Client: What chemical problem does this site on the ketosteroid isomerase-related protein from Sphingomonadales pose?

Consultant: It mixes greasy side chains with acidic ones and exposed backbone, so a binder must cover nonpolar surface without stranding polar groups. The structures and binding effects we discuss all come from computer prediction, not measurement.

Client: The target sequence is: MTNKEVVEALYAGFAAGDIPAVTALMAEDIEWNEAEGNKLADRSPYIGPHAVVEGVFQRLAEDFEQFEVDIDTIISEGDLVVTEGRYRATARDTGVKINPRIASFWTVKNGKITAFQQHVDTLILAKAVGGPA

The starting minibinder is: SREALRNLLDELVDALRGDPAAFRYVVGAPSPREQRRRARSLPPEAQEVAAFLIVSYRFLVSSGQISEAEFRELAREALAEAEAA

Consultant: Each round alters the reference, meaning the best design so far, and is judged against it. Swaps are in the binder; the residues they contact are the target's.

Client: Take P32E with F52V. Pro32 lies against Glu62 and Arg92, while Phe52 covers Ile19, Pro20, Thr23, His50 and Val53.

Consultant: The pair is predicted to diminish binding sharply, and no reliable docking emerges. Valine may be too small for that patch, though the glutamate could share the blame.

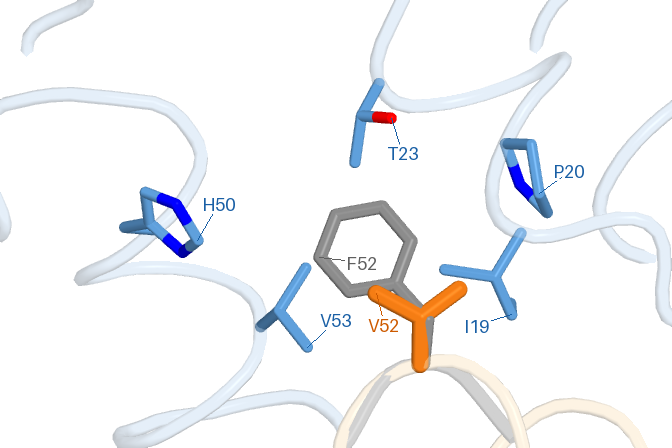
F52V beside Ile19, Pro20 and His50, with the old side chain gray, the new one orange and target residues blue. Each close-up shows one of several predicted models, with close polar atoms joined by dashes; the text follows the consensus of the predictions, so the two can differ.

Client: What about F52Y, at that patch, with I54Q, where isoleucine grazes Gln58?

Consultant: Predicted affinity is higher, and this becomes the reference. Tyr52 keeps the ring's contacts and hydrogen-bonds to His50, while Gln54 bonds to Gln58. Either added polar link could help.

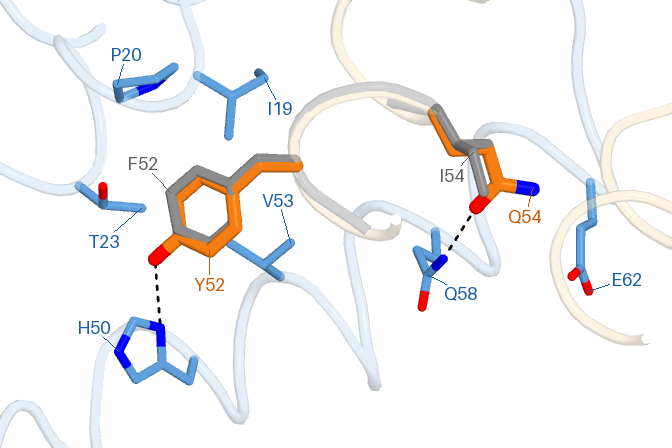
F52Y and I54Q with Ile19, His50 and Gln58.

Client: Next are L8R and R36N. Leu8 rests on Pro20; Arg36 pairs with Glu62 but sits near the positive Arg43.

Consultant: This design is far less likely to bind, by the model, and has no trustworthy placement. Lost nonpolar packing or a lost salt bridge could be responsible.

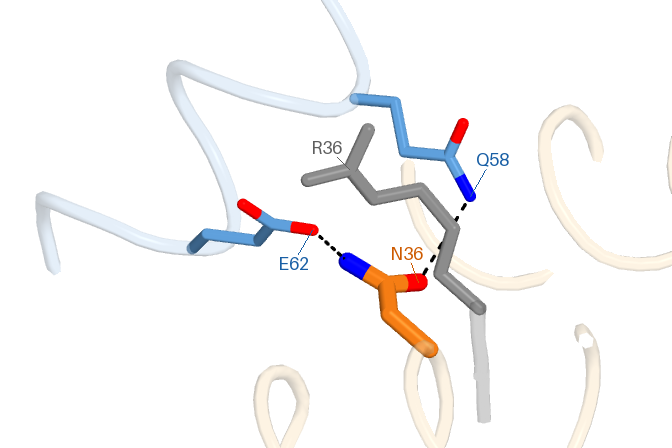
R36N near Gln58 and Glu62.

Client: And P32I with V55F? Pro32 meets Ala61 and Glu62; Val55, in helix 4, nestles against Ile19, Phe57 and Gln58.

Consultant: Predicted affinity is much lower, again without a dependable complex. Phenylalanine may overcrowd valine's space, but the proline swap is not tested separately.

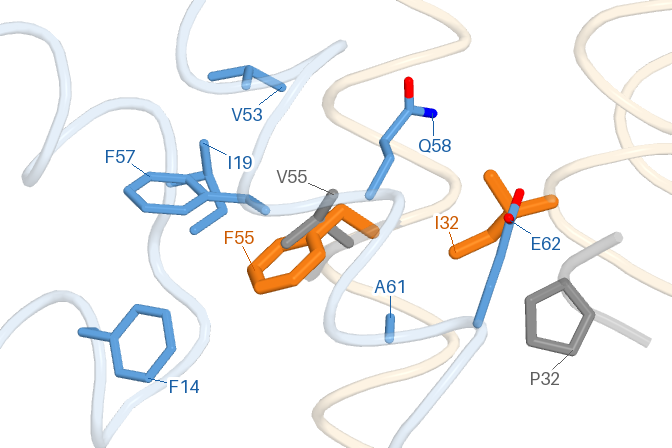
V55F and P32I with Ile19, Phe57 and Glu62.

Client: How about R33K and Y52L? Arg33 touches Glu62 and forms a salt bridge with Asp63; Tyr52 spans the patch around Pro20.

Consultant: They are predicted to diminish binding. Lys33 loses the bridge, Leu52 reaches only Ile19 and Val53, and the binder's Glu48 stops bonding to His50. Both replacements seem to engage less of the target.

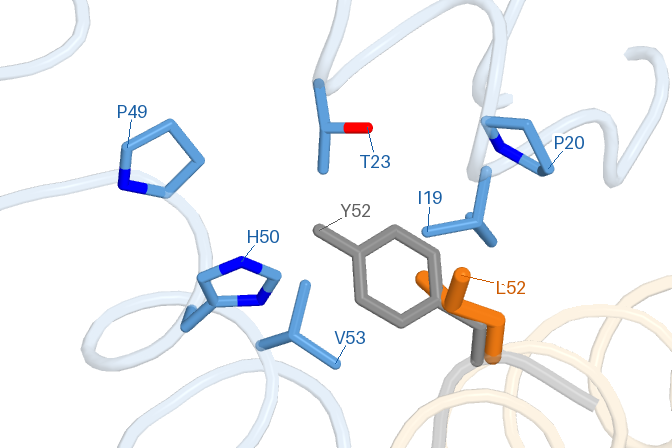
Y52L among Ile19, Pro20, His50 and Val53.

Client: Consider A51L and F59H, both in helix 4. Ala51 touches Gln58, and Phe59 lies on Phe14 and Ala61.

Consultant: This one is more likely to bind, by the model, so both swaps carry forward. Leu51 extends to Val53 and Glu54, and His59 hydrogen-bonds to the backbone of Phe14 and Ala15. The gain could come from either, and survives Tyr52 losing its His50 bond.

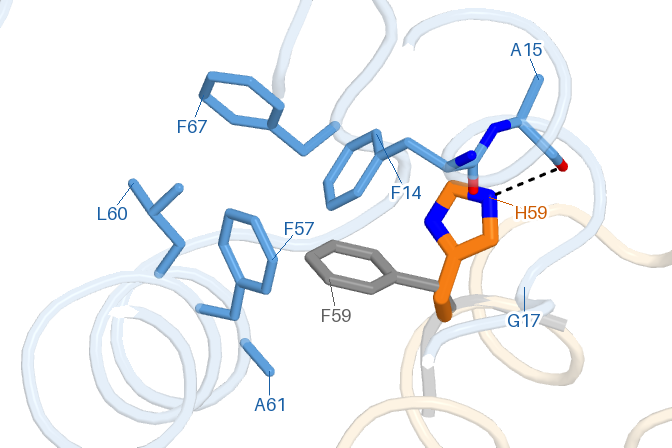
F59H beside Phe14, Ala15 and Ala61.

Client: Suppose H59F alone restores phenylalanine, giving up those backbone bonds?

Consultant: Predicted affinity is about the same, and His59 stays. Phe59 packs against Phe14, Phe57, Leu60 and Ala61 instead, apparently an even trade. That points to Leu51 as the likelier source of the previous gain.

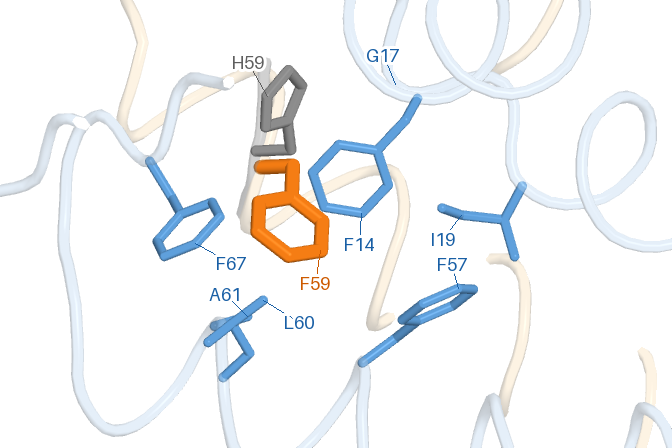
H59F with Phe14, Phe57, Leu60 and Ala61.

Client: Then L51Y, replacing the leucine over Val53, Glu54 and Gln58?

Consultant: That swap is predicted to diminish binding. Tyrosine retains Glu54 and Gln58 but misses Val53, suggesting that leucine's shape suits this nonpolar contact better.

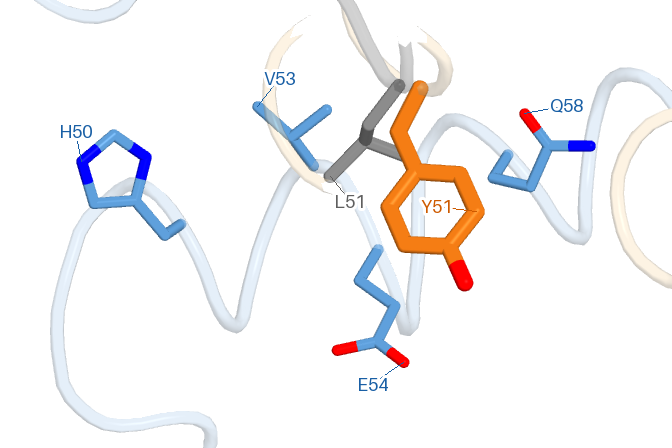
L51Y near Val53, Glu54 and Gln58.

Client: What of L51I, at that spot, with S62T? Ser62 touches Glu65 and bonds to the Gln66 backbone.

Consultant: Predicted affinity is far lower. Ile51 keeps leucine's partners, while Thr62 touches Glu65 and Gln66 without the hydrogen bond. The contacts hardly explain so large a drop; perhaps two beta-branched residues strain helix 4.

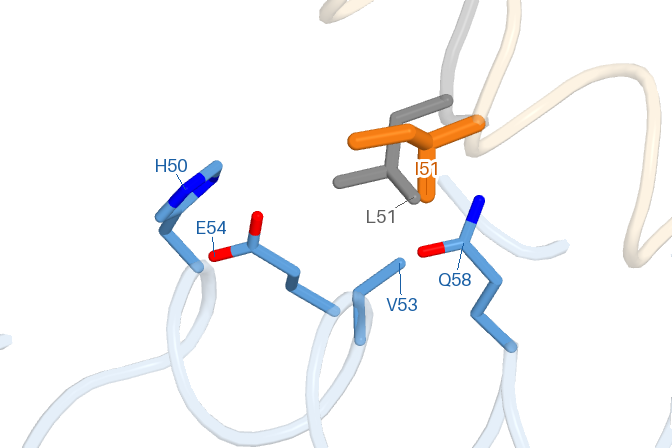
L51I against Val53, Glu54 and Gln58.

Client: Now R58W. The binder's Arg58 lies on Ala61, close to Arg92.

Consultant: It is predicted to boost binding and joins the reference. Trp58 only brushes Arg92, while the binder's Pro32 settles onto Ala61, Glu62 and Arg92. Relief of repulsion between positive charges seems likelier than any grip by the ring.

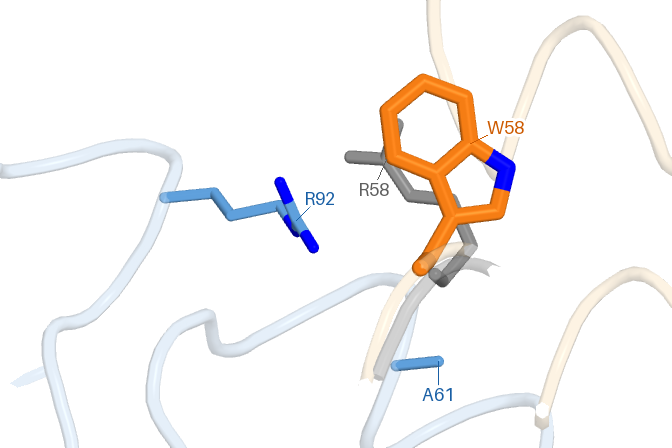
R58W beside Ala61 and Arg92.

Client: This round has L51A and S56N. Leu51 covers Val53, Glu54 and Gln58; Ser56 bonds to the Gly17 backbone.

Consultant: By the model, it is much less likely to bind. Ala51 keeps only Gln58. Asn56 adds a backbone bond to Ile19, but the binder's His59, Leu60 and Ser62 each lose a contact. Thinner packing or a nudged helix might explain it.

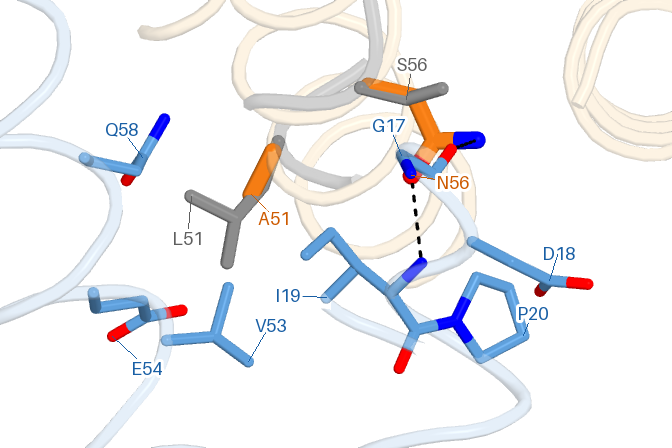
L51A and S56N with Gly17, Ile19, Val53 and Gln58.

Client: And S56D alone, changing that serine on Gly17?

Consultant: Predicted affinity is lower. Asp56 bonds to the backbone of Asp18 and Ile19, but puts its negative charge beside Asp18. Repulsion probably outweighs the new bonds.

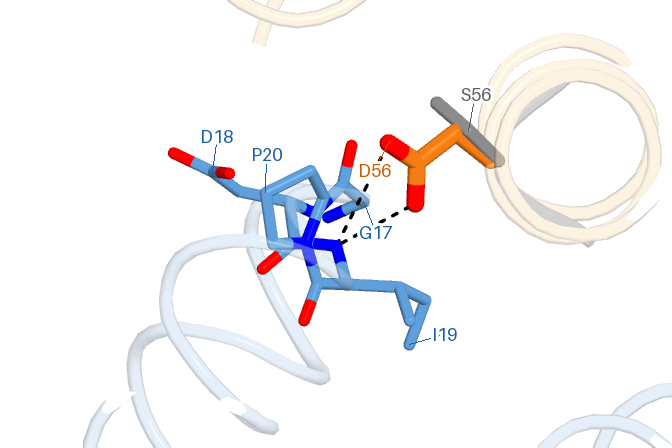
S56D beside Gly17, Asp18 and Ile19.

Client: What about R36S with L51H? Arg36 touches Gln58 and pairs with Glu62; Leu51 still spans Val53, Glu54 and Gln58.

Consultant: Together they are predicted to diminish binding. Ser36 offers Glu62 only a neutral hydrogen bond, His51 touches just Glu54, and the binder's Gln54 loses its bonds to Gln58 and Glu62. Weaker charge pairing and packing may both contribute.

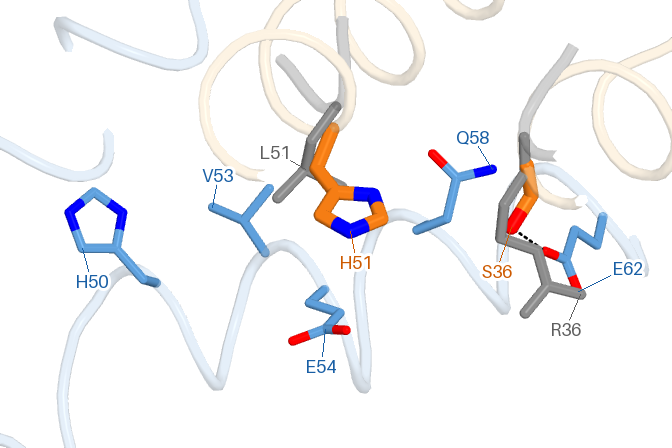
L51H and R36S with Glu54, Gln58 and Glu62.

Client: Over in helix 1, A4I replaces an alanine resting on Asp18.

Consultant: Predicted binding is essentially unchanged, so the reference stands. Ile4 touches the same residue, and the binder's Ser1 loses its backbone bond to Ala16. Extra grease presumably gains little against an aspartate.

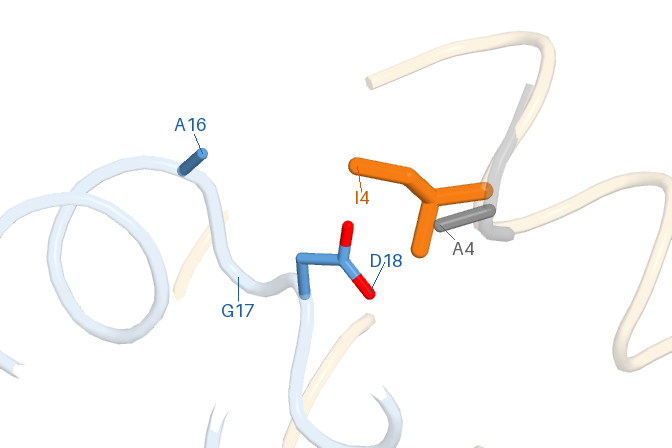
A4I near Ala16, Gly17 and Asp18.

Client: How does P32E fare by itself? That helix 3 proline now contacts Ala61, Glu62 and Arg92.

Consultant: The design is less likely to bind, by the model. Glu32 forms a salt bridge with Arg92, but proline's packing goes, and the binder's neighbouring Arg33 lets go of Glu62 and Asp63. The new pair seems to cost more than it supplies.

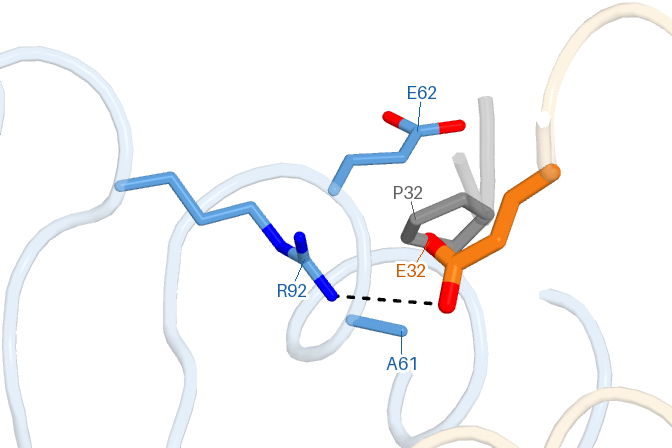
P32E with Ala61, Glu62 and Arg92.

Client: Take R33K with S62I. Arg33 bridges Asp63 and Asp93 and bonds to the Glu62 backbone; Ser62 touches Glu65 and bonds to the Gln66 backbone.

Consultant: Predicted affinity is dramatically lower. Lys33 scarcely reaches Glu62, Ile62 keeps only Glu65, and the binder's Pro32 loses its packing. Two polar anchors vanish together, and either may matter.

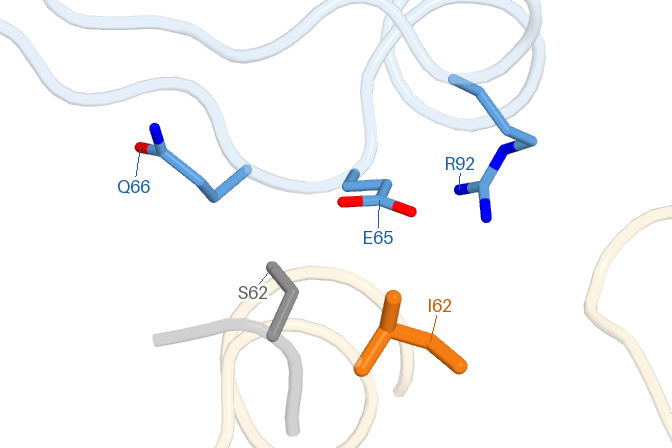
S62I near Glu65, Gln66 and Arg92.

Client: And R33H alone, replacing that arginine among Glu62, Asp63 and Asp93?

Consultant: It is predicted to diminish binding. His33 just skims Glu62 and forms neither bridge. Since lysine also misses them, the acids probably need arginine's long, forked group as well as its charge.

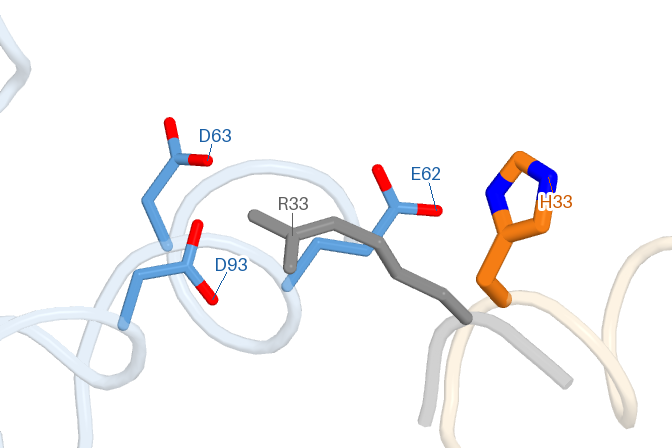
R33H facing Glu62, Asp63 and Asp93.

Client: What about Y52I with S56N? Tyr52 covers Ile19, Pro20, Thr23 and Val53, now bonding to Thr23, and Ser56 holds the Gly17 backbone.

Consultant: This pair is far less likely to bind, by the model. Ile52 loses Thr23, and Asn56 again adds Ile19 as the binder's His59 slips off Ala15. The smaller residue at 52 or the larger one at 56 could be at fault.

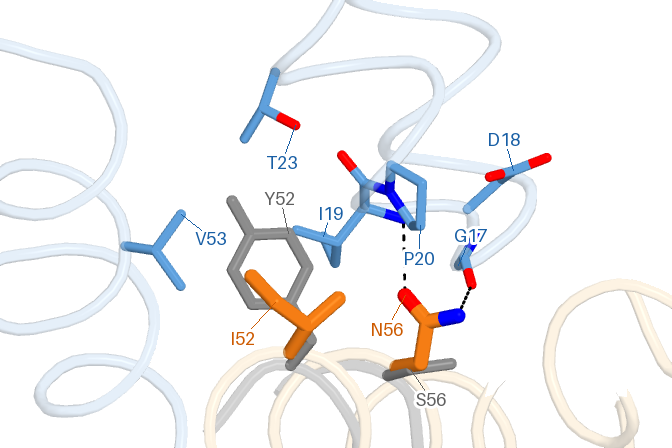
Y52I and S56N with Gly17, Ile19, Thr23 and Val53.

Client: Which design is best overall?

Consultant: The one with A51L, F52Y, I54Q, R58W and F59H. Its predicted affinity is far higher than the start's, and its interface is confidently modelled.

Its sequence is: SREALRNLLDELVDALRGDPAAFRYVVGAPSPREQRRRARSLPPEAQEVALYLQVSYWHLVSSGQISEAEFRELAREALAEAEAA

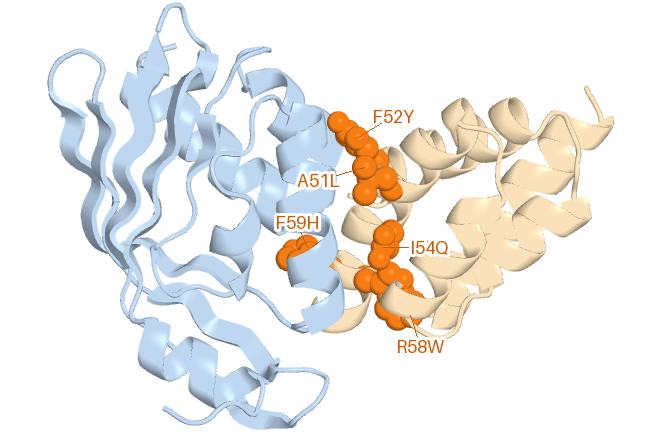
The final complex, with the target pale blue, the binder pale orange and changed side chains as orange spheres.

Client: So what does this target want from a binder?

Consultant: The predictions favor nonpolar packing from helix 4: leucine at 51 reaching Val53, an aromatic ring at 52 over Ile19 and Pro20, and compact valine at 55. Gln54 supplies hydrogen bonds, small serines at 56 and 62 meet target backbone, and 59 accepts histidine or phenylalanine. From helix 3, they favor proline at 32 and arginines at 33 and 36 facing Glu62, Asp63 and Asp93.

They disfavor positive charge at 58 near Arg92, negative charge at 56 near Asp18, glutamate at 32, tyrosine at 51 and histidine at 33. The preferences at 36, 52, 54, 55 and 62 are less certain, because those positions only change alongside another.